User: How does a binder grip a surface of strands and loops where acidic and basic side chains mingle with exposed backbone and a few greasy patches? The target is large ribosomal subunit protein uL24 from a Marinimicrobia bacterium, and the binder is a nanobody.

Target sequence: MNKIKREDTVMVLAGSYKGESGRVVKIIKEKNRAIVEGINKAKKHIRPTQDNPQGGIIEKELSINLSNLGLMNKGKLVKVGFGIDKDGKRYRINKKNGNKID

Starting nanobody: QVQLQESGGGSVQAGGSLRLSCVASGSSFTILSTDWYRQAPGKQRELVAGIRSNGRTRYGDFVKGRFTISRDNAKNTVYLQMDSLKPEDTAVYYCAATVRDSSGEYSLYWGHGTQVTVSS

Modelled complex:
């Protein structure tokens, strides 16, 4: 079970985007990265081709390392822990106070 | 503590313009970024625009140059100029601010929202 999931609100803790927040759009588990709405956008020059003869410039969110992201819960940056319910399923908790995040 | 108050919403015809304002008030905080989000009924809240303390801006893909975010540091106010409005822009628009307090703690504050209605 991951500390950060799709649809979480996260904040960038390090690097060029430090202090920005956004919604997690996609988790890329195999690379330990995520795509976050509105963060790490890069302009990409698309060369003219037969399928797209005009080309142009597009913006695309590039992934960002999960280690640079912190979970925001109820407006606060939290340290994520895990609990186990009576059915043996794991759920996320705020480590500082023990409250469920989900 | 930070409080955010949105204003400038209202009803306009398609093709019209509105300017939203977000005023931040409170004590002992540093604003790192201020963002506008919107949410239409039954839809997910989505990023409209954001501006960082260093002046760098970002926009949601649907904006396509129609909206401009700006800031007046003297008034602690962030503006969203919305031009070429479409019925699809109808939503409640929320201001959100990422702040760092004097202890270095990060917090995200939200305003109450302002309604924007665009009629065809």
């Amino acid at each position: 079970m991951n500390k950060i999931k799709r649809e979480d609100t996260v904040m960038v803790l390090a690097g060029s985007y430090k202090g920005e927040s956004g919604r997690v759009v996609k988790i890329i588990k195999e690379k330990n990265r995520a795509i976050v709405e509105g963060i790490n956008k890069a302009k990409k020059h698309i060369r003219p081709t037969q399928d797209n003869p005009q080309g142009g410039i597009i913006e695309k969110e590039l992934s960002i390392n999960l280690s640079n992201l912190g979970l925001m819960n109820k407006g606060k940056l939290v340290k994520v822990g895990f609990g186990i319910d009576k059915d043996g399923k794991r759920y996320r908790i705020n480590k500082k106070n023990g409250n469920k995040i989900d | 503590q930070v409080q955010l108050q949105e204003s400038g919403g209202g009803s306009v015809q398609a093709g019209g313009s509105l300017r939203l304002s977000c005023v931040a008030s409170g004590s002992s905080f540093t604003i790192l970024s201020t963002d506008w989000y919107r949410q239409a009924p039954g839809k997910q809240r989505e990023l409209v625009a954001g501006i960082r303390s260093n002046g760098r801006t970002r926009y949601g893909d649907f904006v396509k140059g129609r909206f401009t975010i700006s800031r007046d540091n003297a008034k602690n106010t962030v503006y969203l100029q919305m031009d070429s409005l479409k019925p699809e822009d109808t939503a409640v628009y929320y201001c959100a601010a990422t702040v760092r307090d004097s202890s270095g703690e990060y917090s995200l504050y939200w305003g109450h929202g302002t309604q924007v209605t665009v009629s065809s």

Expert: It has to replace the water it displaces with hydrogen bonds and complementary charges, while covering nonpolar surface. All structures and binding outcomes here are computed estimates, and none has been measured. Numbering runs sequentially along each chain, with no antibody scheme. Each mutant is built on and compared with the reference, the best design so far.

User: In the nanobody's CDR2, Arg52 forms a salt bridge with target Glu20 and hydrogen-bonds to the target's Ser16 backbone, while Tyr59 bonds through its backbone to target Lys41. What does p.Arg52Lys + p.Tyr59His do?

Expert: This mutant is predicted to bind better and becomes the reference. Lys52 loses the salt bridge but still touches target Glu20 and bonds to the backbones of target Ser16 and Lys18. His59 keeps the backbone bond, and binder Arg100 no longer sits near the like-charged target Lys18. The added bond or reduced repulsion may help, but neither mutation can be credited alone.

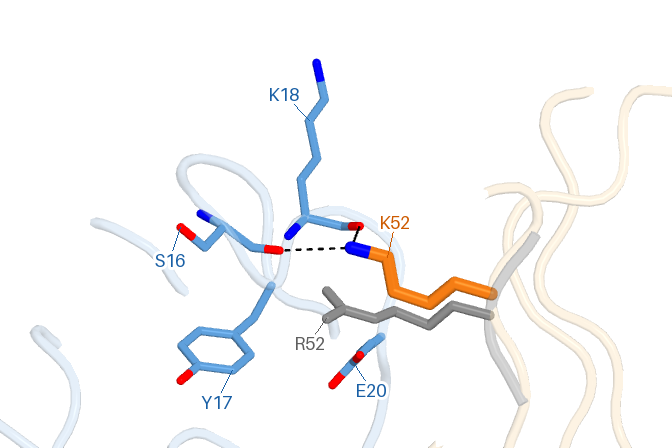
p.Arg52Lys beside target Ser16, Lys18 and Glu20, with the old side chain gray, the new one orange and target residues blue. In every panel, a dashed line is a polar contact in that particular model; the description keeps to bonds found in a majority of the models.

User: Ser33 in CDR1 grazes target Gly19, and Asp101 in CDR3 has no lasting contact. What about p.Ser33Ile + p.Asp101Tyr?

Expert: Computed binding goes down sharply, with no reliable pose. Isoleucine may crowd the target backbone, though such sparse contacts explain little.

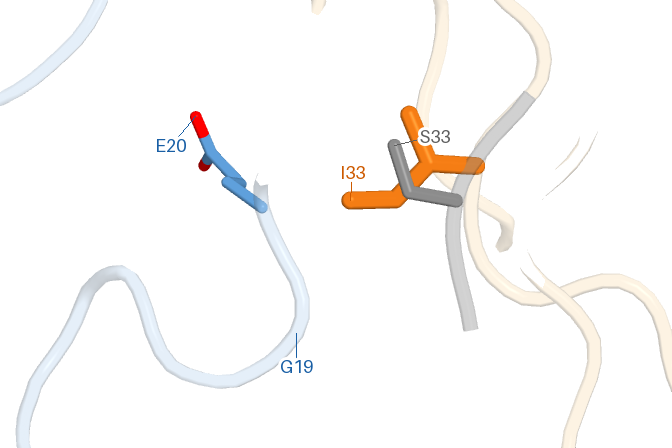
p.Ser33Ile near target Gly19 and Glu20.

User: Leu108 in CDR3 makes a backbone-to-backbone hydrogen bond with target Gly75. How does p.Asp101Leu + p.Leu108Val fare?

Expert: It is predicted to bind far more weakly, and its placement is uncertain. Valine could make the same bond, so a change in loop shape from either mutation is one possibility.

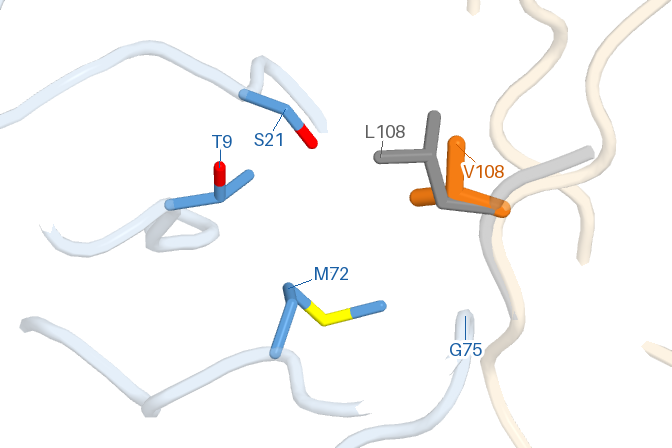
p.Leu108Val near target Met72 and Gly75.

User: Arg58 in CDR2 pairs with target Glu20 and bonds to the target's Ser21 and Gly38 backbones. Tyr106 in CDR3 rests on target Met11 and Leu13. And p.Arg58Lys + p.Tyr106His?

Expert: The pair is predicted to be very harmful, leaving no dependable pose. Lysine keeps the charge but probably cannot span arginine's partners, and histidine offers less nonpolar surface.

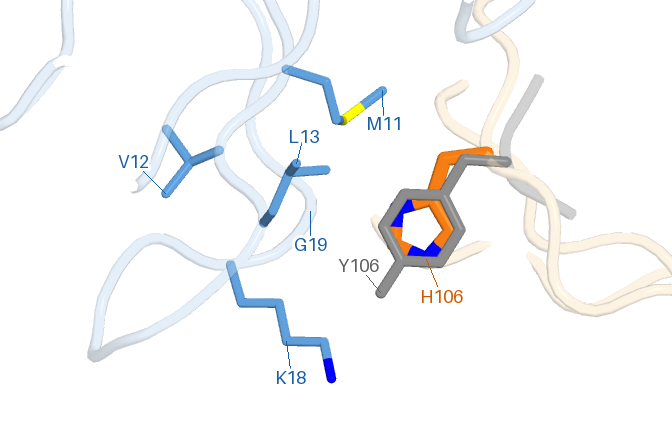
p.Tyr106His on the earlier pose, near target Met11 and Leu13.

User: Ser107 in CDR3 hydrogen-bonds to target Lys76. What happens with p.Ser107Tyr?

Expert: Computed binding goes up, and this becomes the reference. Tyr107 trades the hydrogen bond for packing against target Lys76, which binder Glu105 now touches too. Binder Tyr106 gains a backbone-to-backbone bond with target Leu77. The ring probably suits lysine's hydrocarbon stem and helps seat the loop.

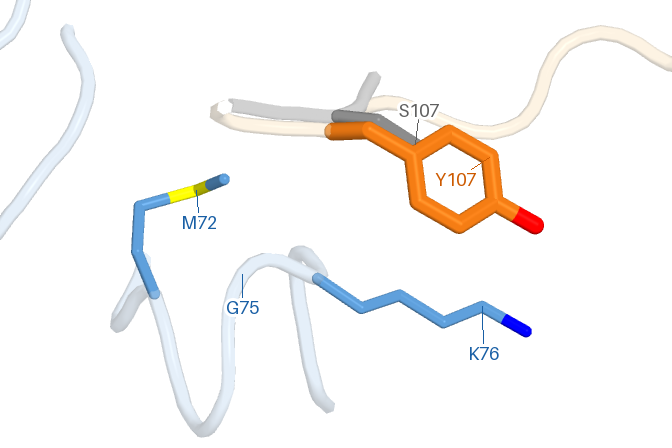
p.Ser107Tyr beside target Gly75 and Lys76.

User: Leu32 in CDR1 lies against target Gly19, and Leu108 bonds to target Gly75. What about p.Leu32Tyr + p.Leu108Asn?

Expert: This mutant is predicted to bind much worse, with no settled pose. Tyrosine may be too bulky there, or polar asparagine may unsettle CDR3.

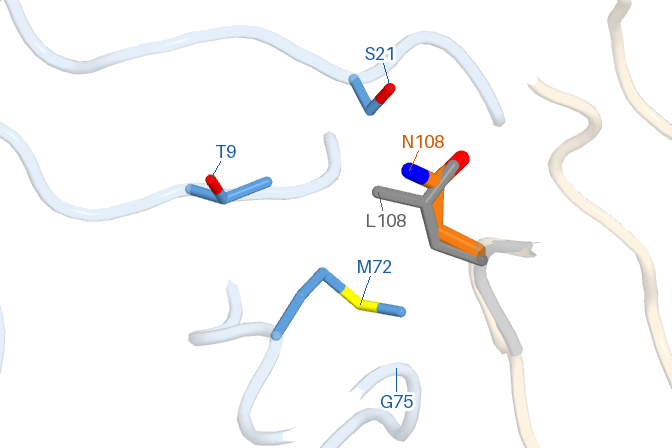
p.Leu108Asn on the earlier pose, near target Met72 and Gly75.

User: Arg56 in CDR2 bonds to the target's Ser16 backbone, and Tyr107 covers target Lys76. How does p.Arg56Lys + p.Tyr107Lys do?

Expert: Computed binding falls steeply, and no trustworthy pose emerges. Lys107 would put a positive charge beside target Lys76, and the shorter Lys56 might miss its backbone partner.

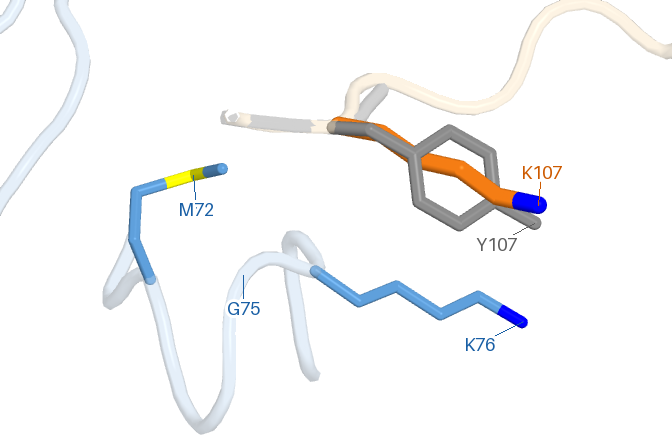
p.Tyr107Lys on the earlier pose, near target Lys76.

User: What if those contacts with target Gly19 and Ser16 are changed by p.Leu32Val + p.Arg56Pro?

Expert: Much weaker binding is predicted, without a clear pose. Valine has less reach than leucine, and proline cannot donate a hydrogen bond, so either could be responsible.

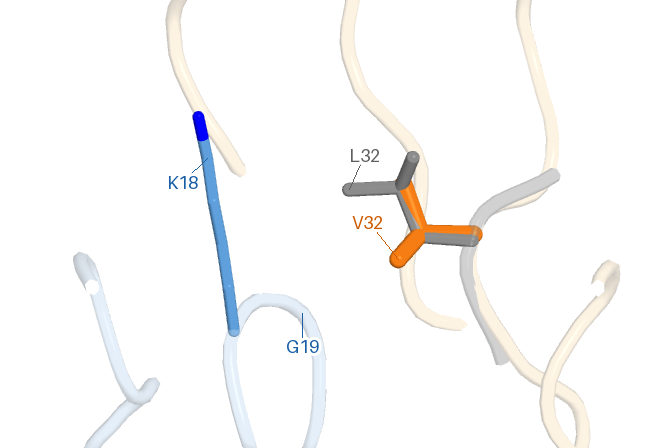
p.Leu32Val on the earlier pose, near target Lys18 and Gly19.

User: Tyr106 now lies on target Met11 and Leu77, bonding to the latter's backbone, while Leu32 meets target Gly19. What about p.Leu32Asp + p.Tyr106Ser?

Expert: These are predicted to be strongly harmful together, and the pose is unresolved. Both swap a sizeable packing group for a small polar one, probably uncovering the target's surface.

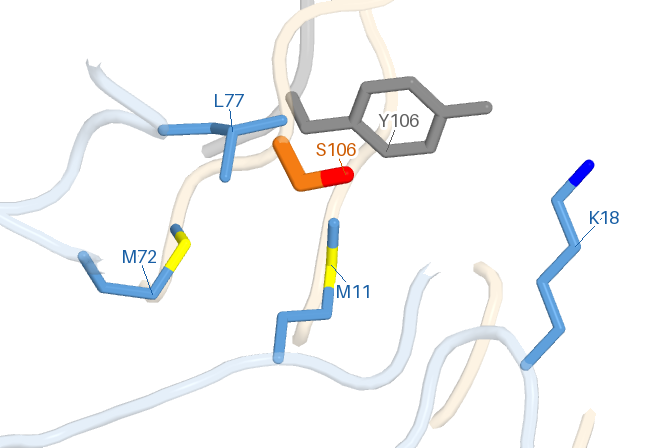
p.Tyr106Ser on the earlier pose, near target Met11 and Leu77.

User: Thr98 in CDR3 touches target Met11 and hydrogen-bonds to the target's Gly19 backbone. What does p.Thr98Val do?

Expert: Computed binding drops a long way, with no credible pose. Valine has threonine's shape without the hydroxyl, so in this reference it may leave that backbone without a partner.

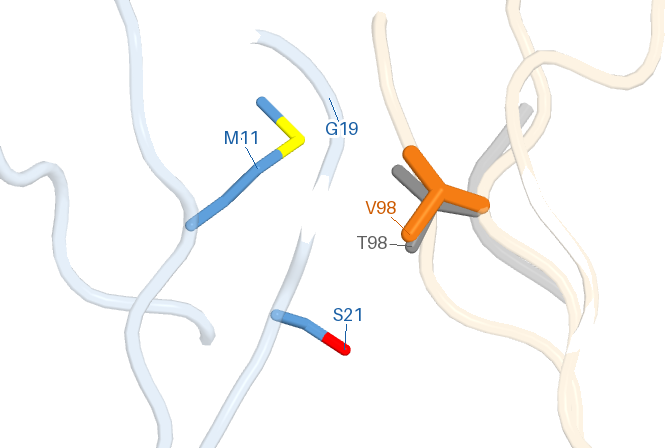
p.Thr98Val on the earlier pose, near target Met11 and Gly19.

User: Lys52 touches target Glu20 and bonds to the target's Ser16 and Lys18 backbones, while Leu108 holds target Gly75. And p.Lys52Met + p.Leu108Thr?

Expert: The mutant is predicted to bind far worse and cannot be placed reliably. Methionine lacks lysine's charge and hydrogen-bond donors, a plausible cause, though threonine may contribute.

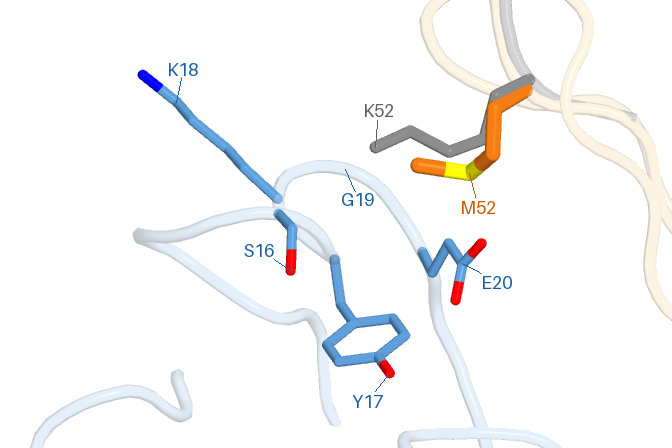
p.Lys52Met on the earlier pose, near target Ser16, Lys18 and Glu20.

User: With Leu32 on target Gly19 and Lys52 beside target Glu20, how does p.Leu32Gln + p.Lys52Glu fare?

Expert: Computed binding goes down heavily, and no firm pose appears. Glu52 would probably repel target Glu20 and cannot donate bonds to backbone carbonyls. Glutamine's share is unknown.

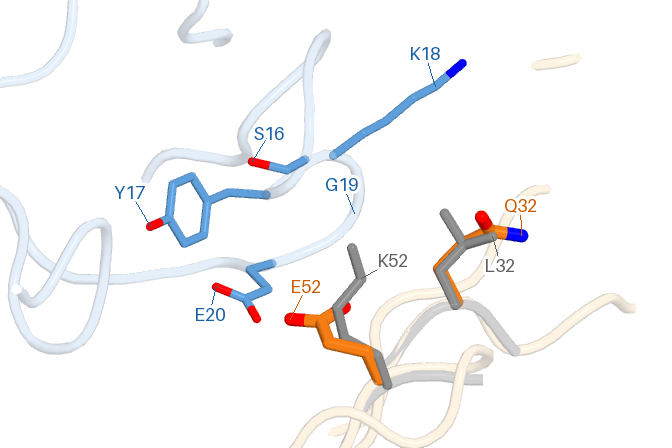
p.Leu32Gln + p.Lys52Glu on the earlier pose, near target Ser16, Gly19 and Glu20.

User: Lys52 bonds to the target's Ser16 and Lys18 backbones, and Thr98 to that of target Gly19. What about p.Lys52Arg + p.Thr98Val?

Expert: It is predicted to bind more tightly and becomes the reference. Arg52 gives up the bond to target Lys18 but keeps Ser16, restores the Glu20 salt bridge and leans on Tyr17. Val98 still touches target Met11, binder Ser33 now bonds to the target's Gly19 backbone, and binder Arg58 adds packing against target Gly38.

Since p.Thr98Val alone is predicted to be very harmful, its effect depends on position 52. Arginine may favor a pose in which Ser33 takes over the lost hydroxyl's job.

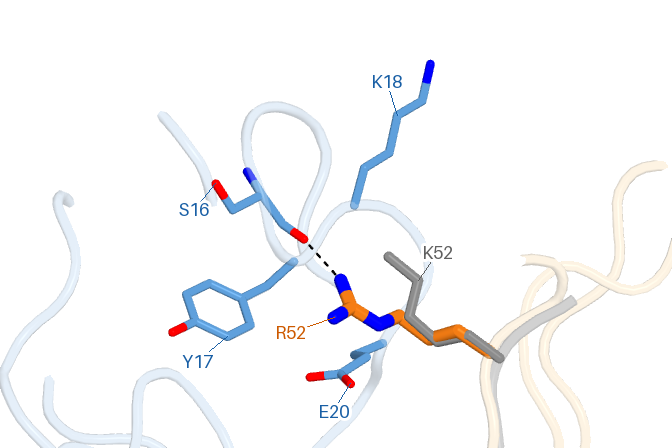
p.Lys52Arg beside target Ser16, Tyr17 and Glu20.

User: Arg52 engages target Ser16, Tyr17 and Glu20, and Leu108 still bonds to target Gly75. What does p.Arg52Leu + p.Leu108Tyr do?

Expert: It is predicted to bind much more weakly, with no convincing pose. Leucine can supply neither the salt bridge nor the side-chain hydrogen bond, and tyrosine's bulk may add to the cost.

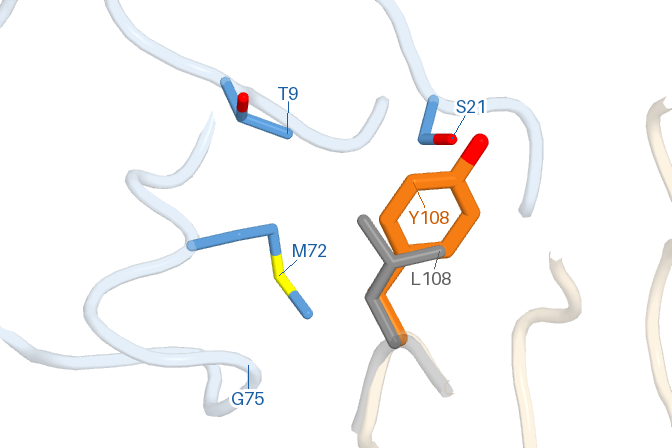
p.Leu108Tyr on the earlier pose, near target Met72 and Gly75.

User: Tyr107 lies along target Lys76. What happens with p.Tyr107Pro?

Expert: The mutation is predicted to be severely harmful, leaving the pose undetermined. Proline removes the aromatic ring and probably distorts the backbone between binder residues 106 and 108, which both bond to the target.

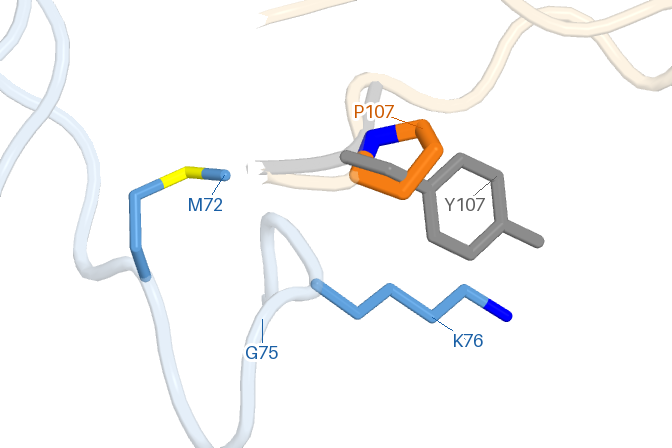
p.Tyr107Pro on the earlier pose, near target Gly75 and Lys76.

User: His59 bonds through its backbone to target Lys41, and Val98 touches target Met11. And p.His59Tyr + p.Val98Leu?

Expert: Computed binding goes far down, with no secure pose. Tyrosine makes the same bond in the starting design, so suspicion falls more on the larger leucine crowding the site, though this is not isolated.

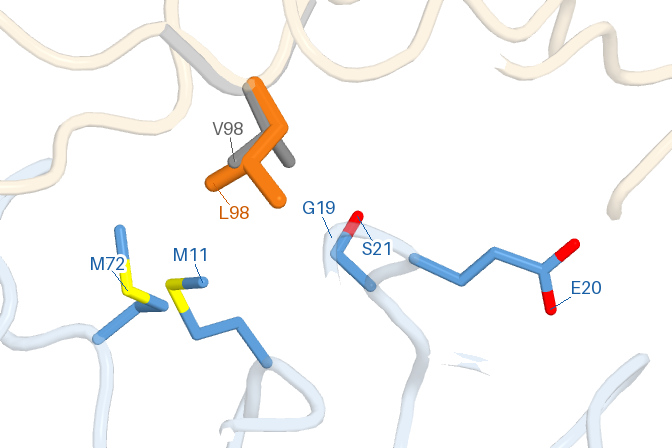
p.Val98Leu on the earlier pose, near target Met11, Gly19 and Ser21.

User: Leu32 meets target Gly19, while Arg58 links target Glu20, Ser21 and Gly38. How does p.Leu32Ile + p.Arg58Leu do?

Expert: This mutant is predicted to bind far worse and finds no reliable pose. Losing arginine's salt bridge and hydrogen bonds seems likelier to matter than the modest change to isoleucine.

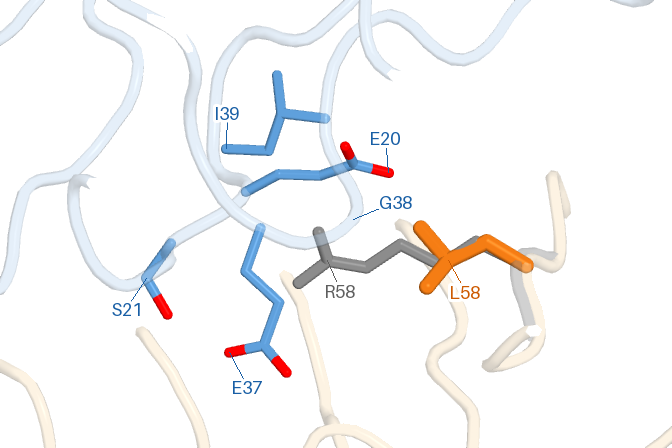
p.Arg58Leu on the earlier pose, near target Glu20, Ser21 and Gly38.

User: Which design comes out best?

Expert: It carries p.Tyr59His + p.Thr98Val + p.Ser107Tyr, with position 52 back at arginine. It is predicted to bind far better than the start, and its modelled interface is confident.

Final nanobody: QVQLQESGGGSVQAGGSLRLSCVASGSSFTILSTDWYRQAPGKQRELVAGIRSNGRTRHGDFVKGRFTISRDNAKNTVYLQMDSLKPEDTAVYYCAAVVRDSSGEYYLYWGHGTQVTVSS

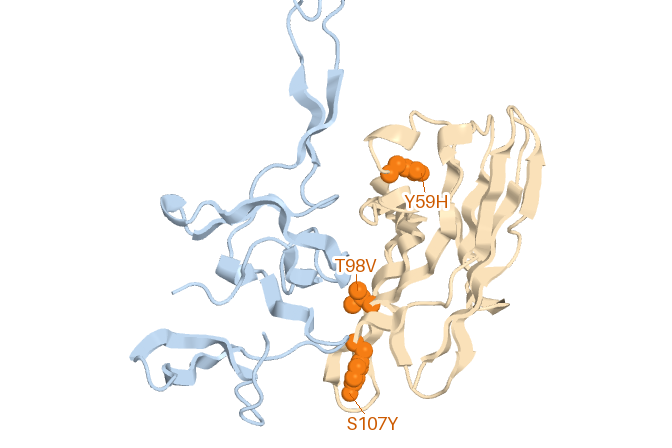
The whole final complex, with the target pale blue, the binder pale orange and side chains that differ from the start as orange spheres.

User: What does this target want from a binder?

Expert: The predictions favor positive hydrogen-bond donors around target Glu20 and the nearby backbone: arginine at binder position 58, and arginine or, in some contexts, lysine at 52. In CDR3 they favor Tyr106 over target Met11 and Leu77, Tyr107 along target Lys76, and backbone bonds from positions 106 and 108. Position 98 suits a compact side chain, with valine favored only alongside Arg52, while binder Leu32 and Ser33 cover target Gly19.

The binder's framework adds Gln44 against target Glu7 and Arg23, Leu47 against target Glu37, and Asp61 against target Lys41, which binder His59 also reaches. The framework contacts are never varied here.

The predictions disfavor proline at 107 and, more tentatively because the mutations come in pairs, neutral or acidic residues at 52, lysine at 107, a larger residue at 98, and replacing Leu32, Arg56, Arg58, Tyr106 or Leu108.